# Mutating a minibinder against a toxin-antitoxin system protein

The target was a toxin-antitoxin system protein from the Terrabacteria group, or possibly one domain of it.

Target sequence: MKIHFAYYNQYKNGIDIAFADNTLLFLSCAEAEKNLHTTPNSQRLIDNLAIDNPLMYAALALDCELQAWADAMDTNWNPY

Starting binder sequence: MEYVLILFDDGTLAVYNADTGKLHRFRVTVLGAGENFPELDVDPNPVPGWEKEKEEILEEAKELLQ

The two are predicted to dock like this:
Amino acid sequence: MKIHFAYYNQYKNGIDIAFADNTLLFLSCAEAEKNLHTTPNSQRLIDNLAIDNPLMYAALALDCELQAWADAMDTNWNPY
Amino acid sequence: MEYVLILFDDGTLAVYNADTGKLHRFRVTVLGAGENFPELDVDPNPVPGWEKEKEEILEEAKELLQ
Repeated sequence: MKIHFAYYNQYKNGIDIAFADNTLLFLSCAEAEKNLHTTPNSQRLIDNLAIDNPLMYAALALDCELQAWADAMDTNWNPY
Repeated sequence: MEYVLILFDDGTLAVYNADTGKLHRFRVTVLGAGENFPELDVDPNPVPGWEKEKEEILEEAKELLQ
């Protein structure tokens, strides 16, 4: 089944995910990011991802790929 | 993206992503007791130590997609 909706809930700091069978998940961004190793730059990109593309954030979190995504965004060959 | 969700009696949820082939199991809390549809608070930190069950759960997930 597919995700029907994913919305960023600013009051809970998490993603509300509705699946096509009407299953509802809440995914806390604080808990998803609790054990991530990020820099100020990659953390800003993750925060923007949750707000701007909550579906992609949720998909990455459920695949356990948020760390790999953050690492890919946070390259040290461009220090500026 | 195509998902399979399998809720277990021990308070865990297996999430299979058919597009990536990834299968992870998370602790969940049921928020909507007595509602018509599950409402779950998922701990996005995956549960370890279920590798012996993983192949059986993966096969069940693939059958549910059919």

All structures and binding effects below were computed, so they are presumably reasonable guesses rather than measurements.

## Round 1: Glu2Trp/Tyr3Met

Glu2Trp/Tyr3Met scored far below its parent, the starting design. Binder Glu2 and Tyr3 had hydrogen-bonded to the backbone of target Met1, with the tyrosine against target Ile3 and Phe19. The mutant could not be placed reliably, leaving its contacts unknown.

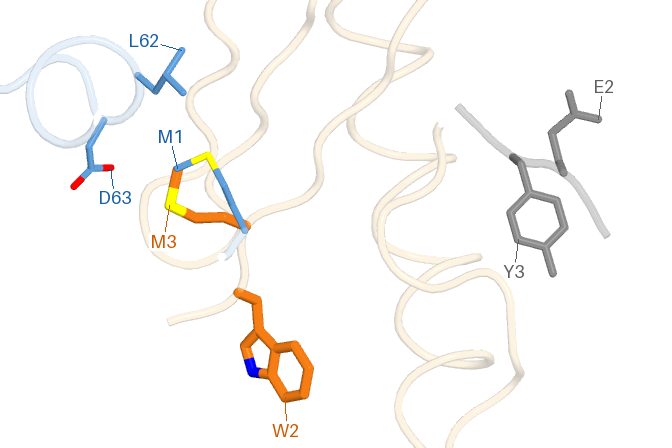
Glu2Trp/Tyr3Met, with the old binder overlaid on the new pose, old side chains in gray, new ones in orange, and target Met1, Leu62 and Asp63 in blue. Each close-up shows one of several predicted models, with close polar atoms joined by dashes; the discussion ignores those that don't recur across predictions.

## Round 2: Glu2Phe/Glu39Leu

Computed binding went down with Glu2Phe/Glu39Leu. Binder Phe2 touched target Met1 and Lys2 but could not reproduce the glutamate's hydrogen bond. Binder Leu39 met target Leu24 as Glu39 had, so its more hydrophobic side chain found no new partner.

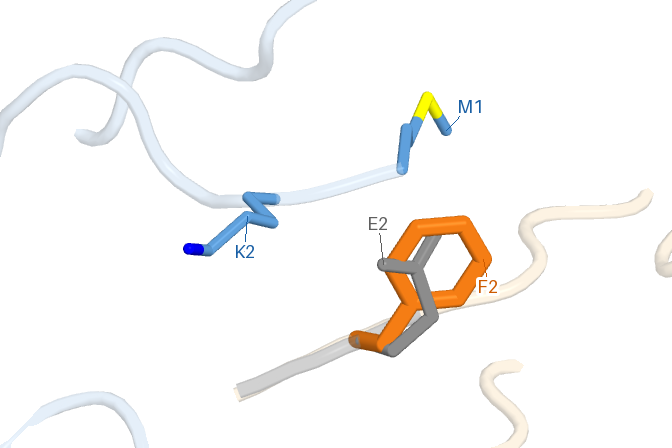
Glu2Phe beside target Met1 and Lys2.

## Round 3: Glu2Arg/Lys22Arg

The calculation disfavored Glu2Arg/Lys22Arg. Binder Arg22 preserved the salt bridge to target Glu65. Binder Arg2 left target Met1 and lay against the similarly charged target Lys2. The missing hydrogen bond to Met1 was a plausible cost shared with round 2.

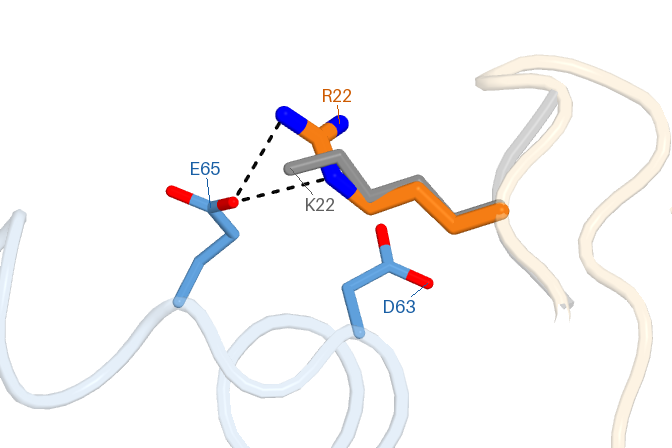
Lys22Arg with target Asp63 and Glu65.

## Round 4: Phe26Asn/Asn45His

Phe26Asn/Asn45His sent computed binding sharply down. The pair removed an aromatic ring from target Leu62 and Cys64 and replaced the hydrogen-bond partner of target Asn35. No dependable binding arrangement emerged, and either change could have been responsible.

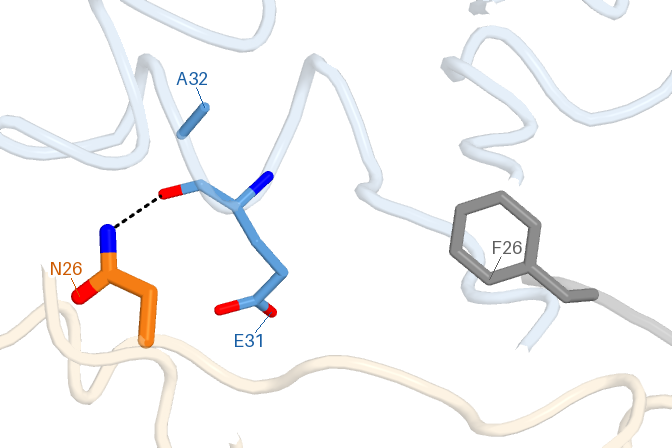
Phe26Asn with target Glu31 and Ala32, the old binder overlaid on the new pose.

## Round 5: Leu5Val/Pro44Ser

Leu5Val/Pro44Ser was strongly disfavored. The shorter binder Val5 still reached target Met1 and Phe19, but not Thr23. Binder Pro44 had rested against target Leu27, Glu31 and Ala32, whereas serine retained only Ala32. Thinner packing at both sites may explain the drop.

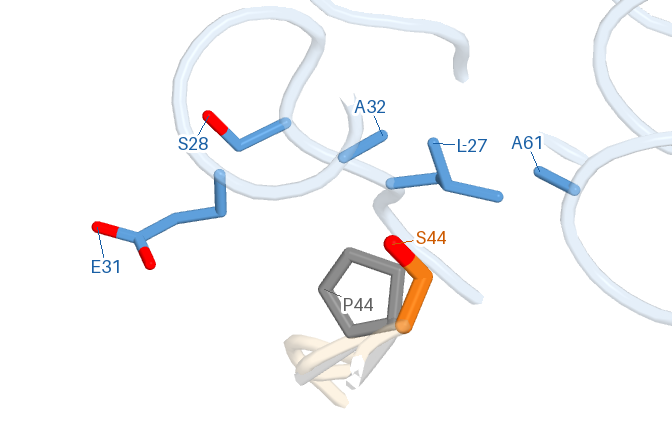
Pro44Ser with target Leu27, Glu31 and Ala32.

## Round 6: Leu5Tyr/Pro38Ala

Leu5Tyr/Pro38Ala scored below the parent. Binder Tyr5 kept leucine's contacts and added hydrogen bonds to target Asp21 and Thr23. However, binder Ala38, Tyr3 and Thr20 lost contact with target Thr23, Phe19 and Asp63, respectively. The new bonds apparently did not compensate.

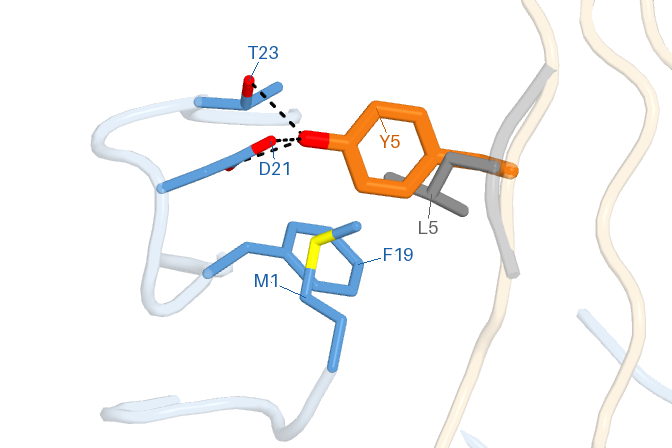
Leu5Tyr among target Met1, Phe19, Asp21 and Thr23.

## Round 7: Met1Arg/Asn45Ser

With Met1Arg/Asn45Ser, computed binding fell steeply. Binder Met1 had touched target Ala59, and binder Asn45 had hydrogen-bonded to target Asn35. Neither replacement engaged the target consistently; serine, though polar, may have been too short.

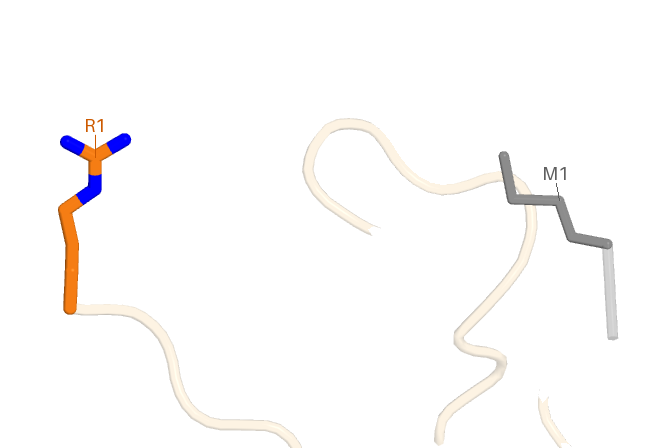
Met1Arg, with the old binder overlaid on the new pose and no target residue close enough to draw.

## Round 8: Phe26Ala/Pro44Thr

Phe26Ala/Pro44Thr scored far below the parent. Binder Ala26 lost the ring's contacts with target Leu62 and Cys64. The binder shifted, and its Thr44 met target Ala61 and Leu62 instead of proline's partners, suggesting that one or both original residues helped seat it.

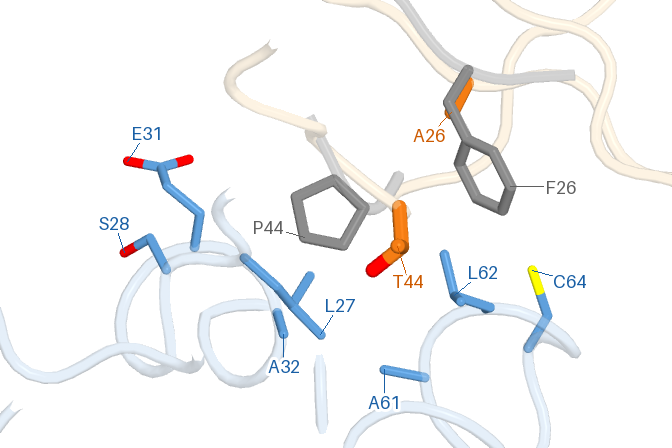
Phe26Ala/Pro44Thr with target Leu27, Glu31, Ala32, Ala61, Leu62 and Cys64.

## Round 9: Phe26Trp/Phe37Gln

Phe26Trp/Phe37Gln lowered computed binding. Binder Trp26 still covered target Leu62 and Cys64, and binder Gln37 added a hydrogen bond to target Thr23. Binder Met1 left target Ala59, but the contacts did not clearly explain the decline.

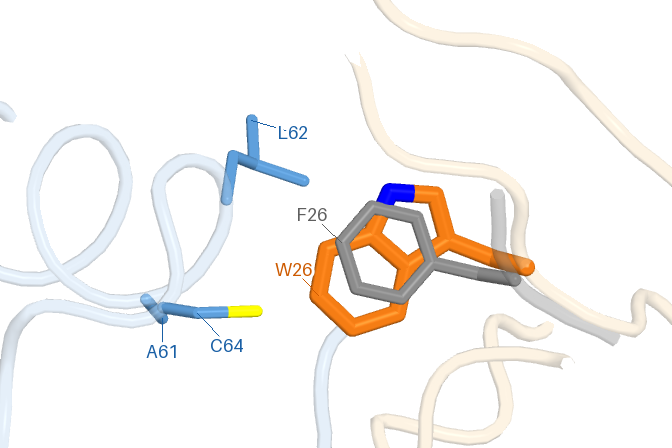
Phe26Trp beside target Ala61, Leu62 and Cys64.

## Round 10: Tyr3Trp/Val42Ile

Tyr3Trp/Val42Ile raised computed binding, and the mutant became the parent. Binder Trp3 kept tyrosine's contacts and extended its larger ring to target Ala59 and Leu62, while binder Ile42 kept valine's partners. Binder Glu2 also gained a salt bridge to target Lys2. Broader hydrophobic coverage may have helped, though neither mutation was tested alone.

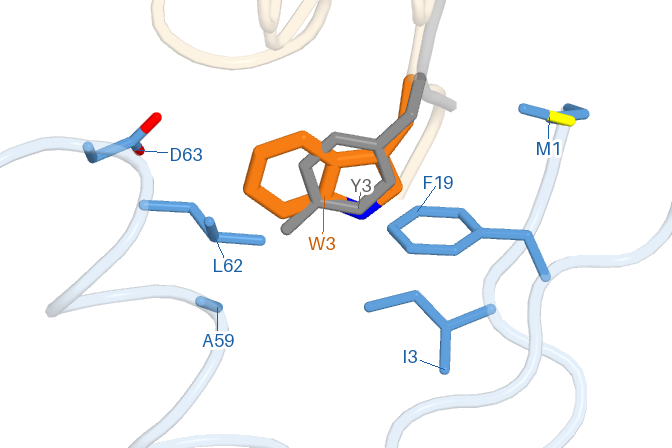
Tyr3Trp among target Met1, Ile3, Phe19, Ala59 and Leu62.

## Round 11: Leu13Phe/Pro38Tyr

Leu13Phe/Pro38Tyr scored far below the new parent. Binder Phe13 lost leucine's contact with target Leu25. Binder Tyr38 kept the backbone hydrogen bond to target Leu24 but no longer lay against Thr23. Both larger side chains thus packed less, perhaps because their rings fitted poorly.

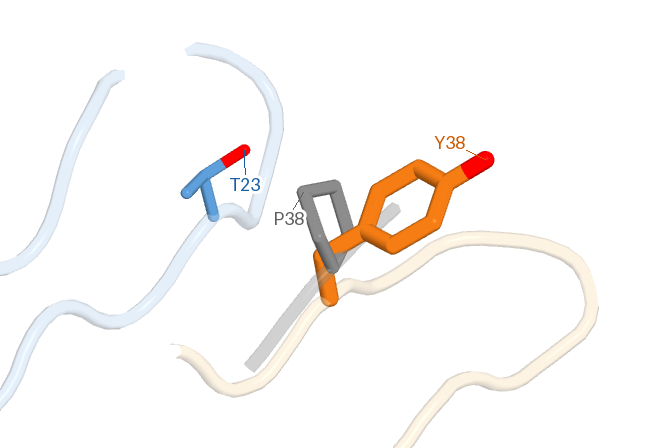
Pro38Tyr with target Thr23.

## Round 12: Met1Gln/Asn45Leu

The calculation strongly disfavored Met1Gln/Asn45Leu. Binder Asn45 had hydrogen-bonded to target Asn35 and the Glu31 backbone, which leucine's side chain cannot do. Binder Gln1 bonded to target Asp63, but the binder shifted and its Glu2 lost target Met1 and Lys2.

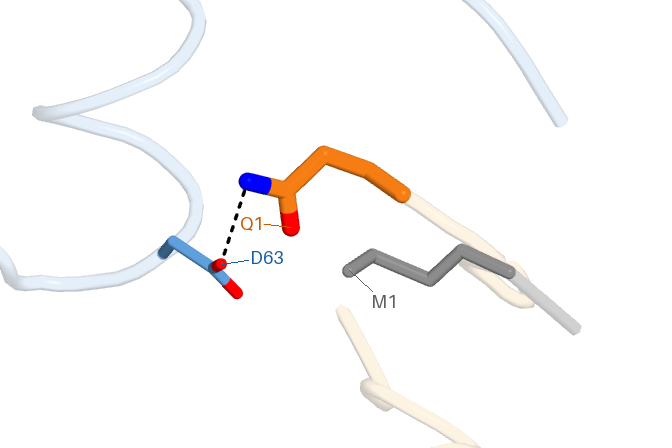
Met1Gln with target Asp63, the old binder overlaid on the new pose.

## Round 13: Leu40Ile/Ile42Leu

Leu40Ile/Ile42Leu left computed binding essentially unchanged, and the parent stayed. Binder residue 40 traded target Leu25 for Thr23, while residue 42 traded target Leu27 for Leu25 and Leu62. Their backbone hydrogen bonds to target Leu24 and Phe26 survived, which probably made the exchange tolerable.

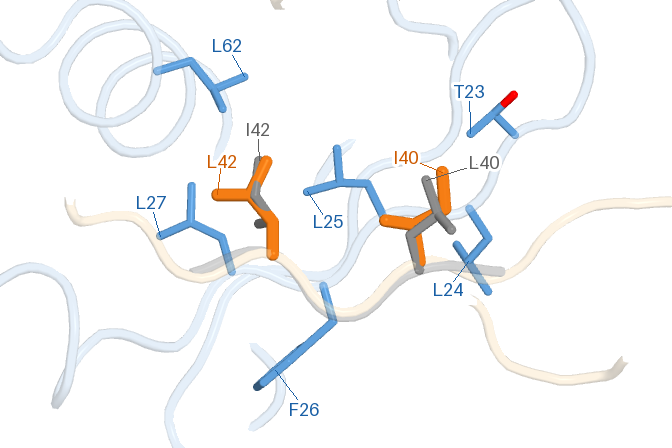
Leu40Ile/Ile42Leu with target Thr23 through Leu27, and Leu62.

## Round 14: Phe37Tyr/Pro38Ile

The calculation favored Phe37Tyr/Pro38Ile, and both mutations were carried forward. Binder Tyr37 touched target Asn22 as phenylalanine had. Binder Ile38 kept its contacts with target Thr23 and Leu24 and added a backbone hydrogen bond to Asn22, as did binder Asn36.

Unlike proline, isoleucine has a backbone NH available for strand pairing. So did Ala38 and Tyr38, but neither formed that bond or touched target Thr23, suggesting that side-chain shape mattered too. Tyr37's contribution was not separated out.

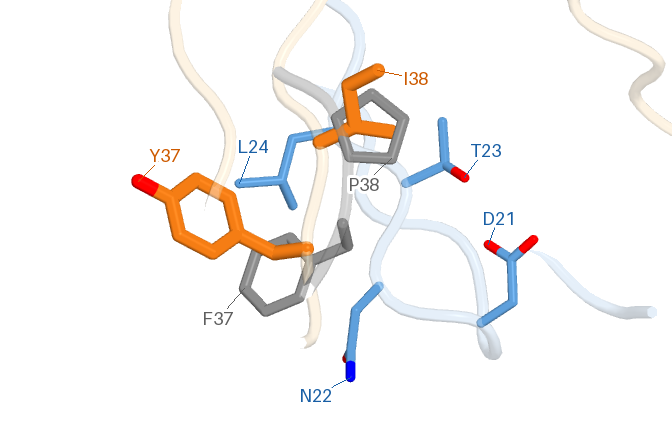
Phe37Tyr/Pro38Ile along target Asp21, Asn22, Thr23 and Leu24.

## Round 15: Val15Met/Asn36Tyr

Computed binding dropped sharply with Val15Met/Asn36Tyr. Binder Met15 still touched target Leu62, but residue 36 switched its backbone bond from target Asn22 to Phe26. Binder Tyr37 and Ile38 also reached farther along the target strand, suggesting that the pairing had slipped out of register.

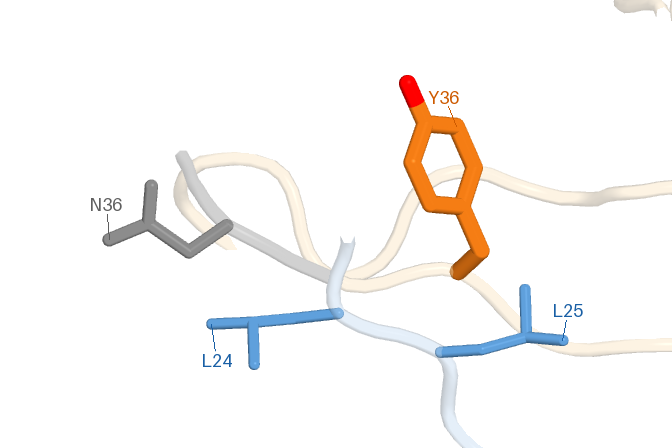
Asn36Tyr with target Leu24 and Leu25, the old binder overlaid on the new pose.

## Round 16: Trp3Tyr/Glu39Asp

Trp3Tyr/Glu39Asp scored about level with the parent and was not kept. Binder Tyr3 gave up target Ala59 and Leu62, binder Glu2 lost its salt bridge, and binder Asp39 stayed against target Leu24. Unless offset by the aspartate or by binder Ile42's new contact with target Leu25, these losses cost little, casting doubt on tryptophan's role in round 10.

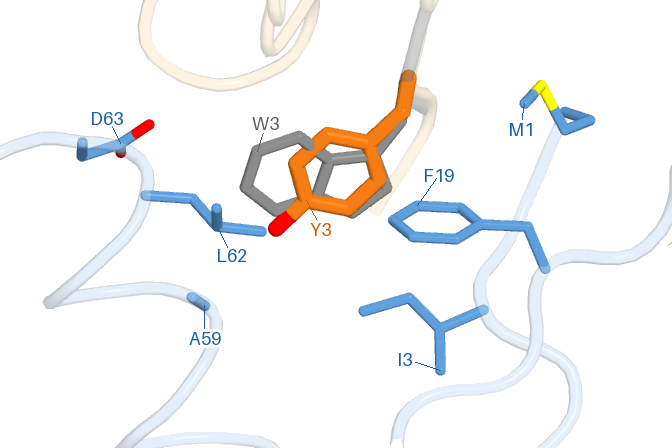
Trp3Tyr with target Met1, Ile3, Phe19, Ala59 and Leu62.

## Round 17: Leu5Ile/Thr20Lys

Leu5Ile/Thr20Lys was heavily disfavored. Binder Ile5, like valine earlier, lost target Thr23. Binder Lys20 replaced threonine's hydrogen bond and packing at target Asp63 with salt bridges to Asp63 and Glu65. Matching charges apparently could not make up for the altered fit.

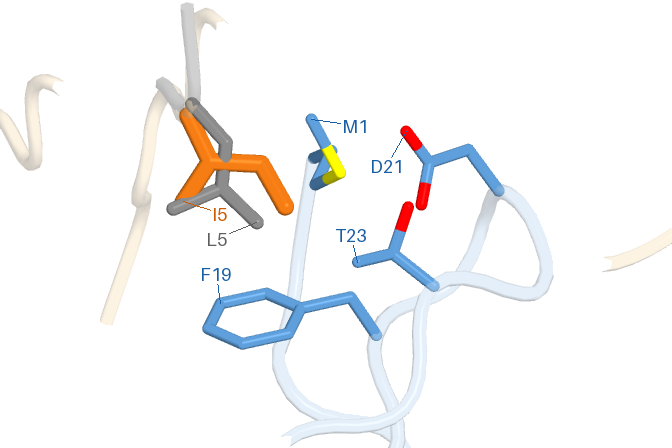
Leu5Ile among target Met1, Phe19, Asp21 and Thr23.

## Round 18: Lys52Asp/Glu59Arg

Computed binding went up with Lys52Asp/Glu59Arg, and both mutations were kept. These charge reversals lay in the binder's helix, with no consistent target contact before or after. The contacts did not explain the gain.

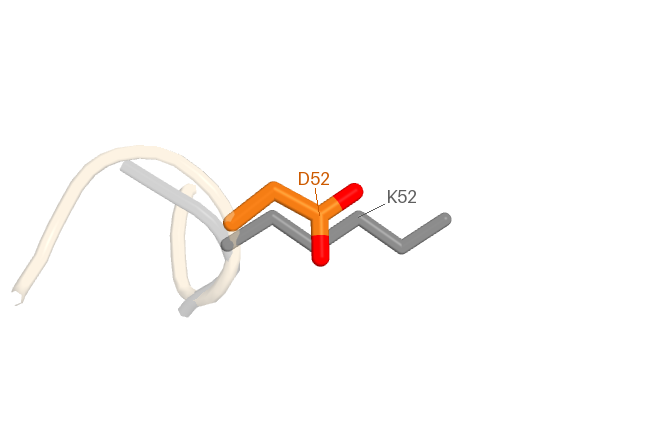
Lys52Asp, with no target residue close enough to draw.

## The resulting design

The best design, Tyr3Trp/Phe37Tyr/Pro38Ile/Val42Ile/Lys52Asp/Glu59Arg, scored far above the start and had a confidently predicted interface.

Final binder sequence: MEWVLILFDDGTLAVYNADTGKLHRFRVTVLGAGENYIELDIDPNPVPGWEDEKEEILREAKELLQ

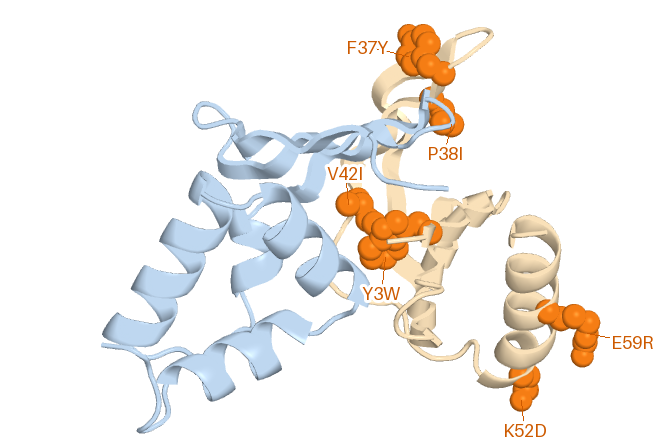
The whole final complex, with the target pale blue, the binder pale orange and side chains that differ from the start as orange spheres.

## What the predictions favored

Because mutations came in pairs, preferences at single positions remained inferences. The predictions favored a binder strand paired with target Asn22, Leu24 and Phe26 through the backbones of binder residues 38, 40 and 42. Aliphatic side chains suited it: isoleucine at 38, and leucine and isoleucine in either order at 40 and 42.

Around that strand, the favored binders had tryptophan or tyrosine at position 3 against target Ile3 and Phe19, Leu5 reaching target Thr23, Phe26 over target Leu62 and Cys64, and Pro44 against target Leu27. Hydrogen bonds joined binder Glu2 to target Met1, binder Asn45 to target Glu31 and Asn35, and binder Asn17, Thr20 and His24 to target Asp63. Binder Lys22 supplied a positive charge for target Glu65.

The predictions disfavored every pair that replaced binder Glu2, Leu5, Phe26, Pro44 or Asn45, as well as those placing aromatic rings at 13, 36 or 38. They argued against adding hydrogen bonds or salt bridges at the expense of existing packing or strand register.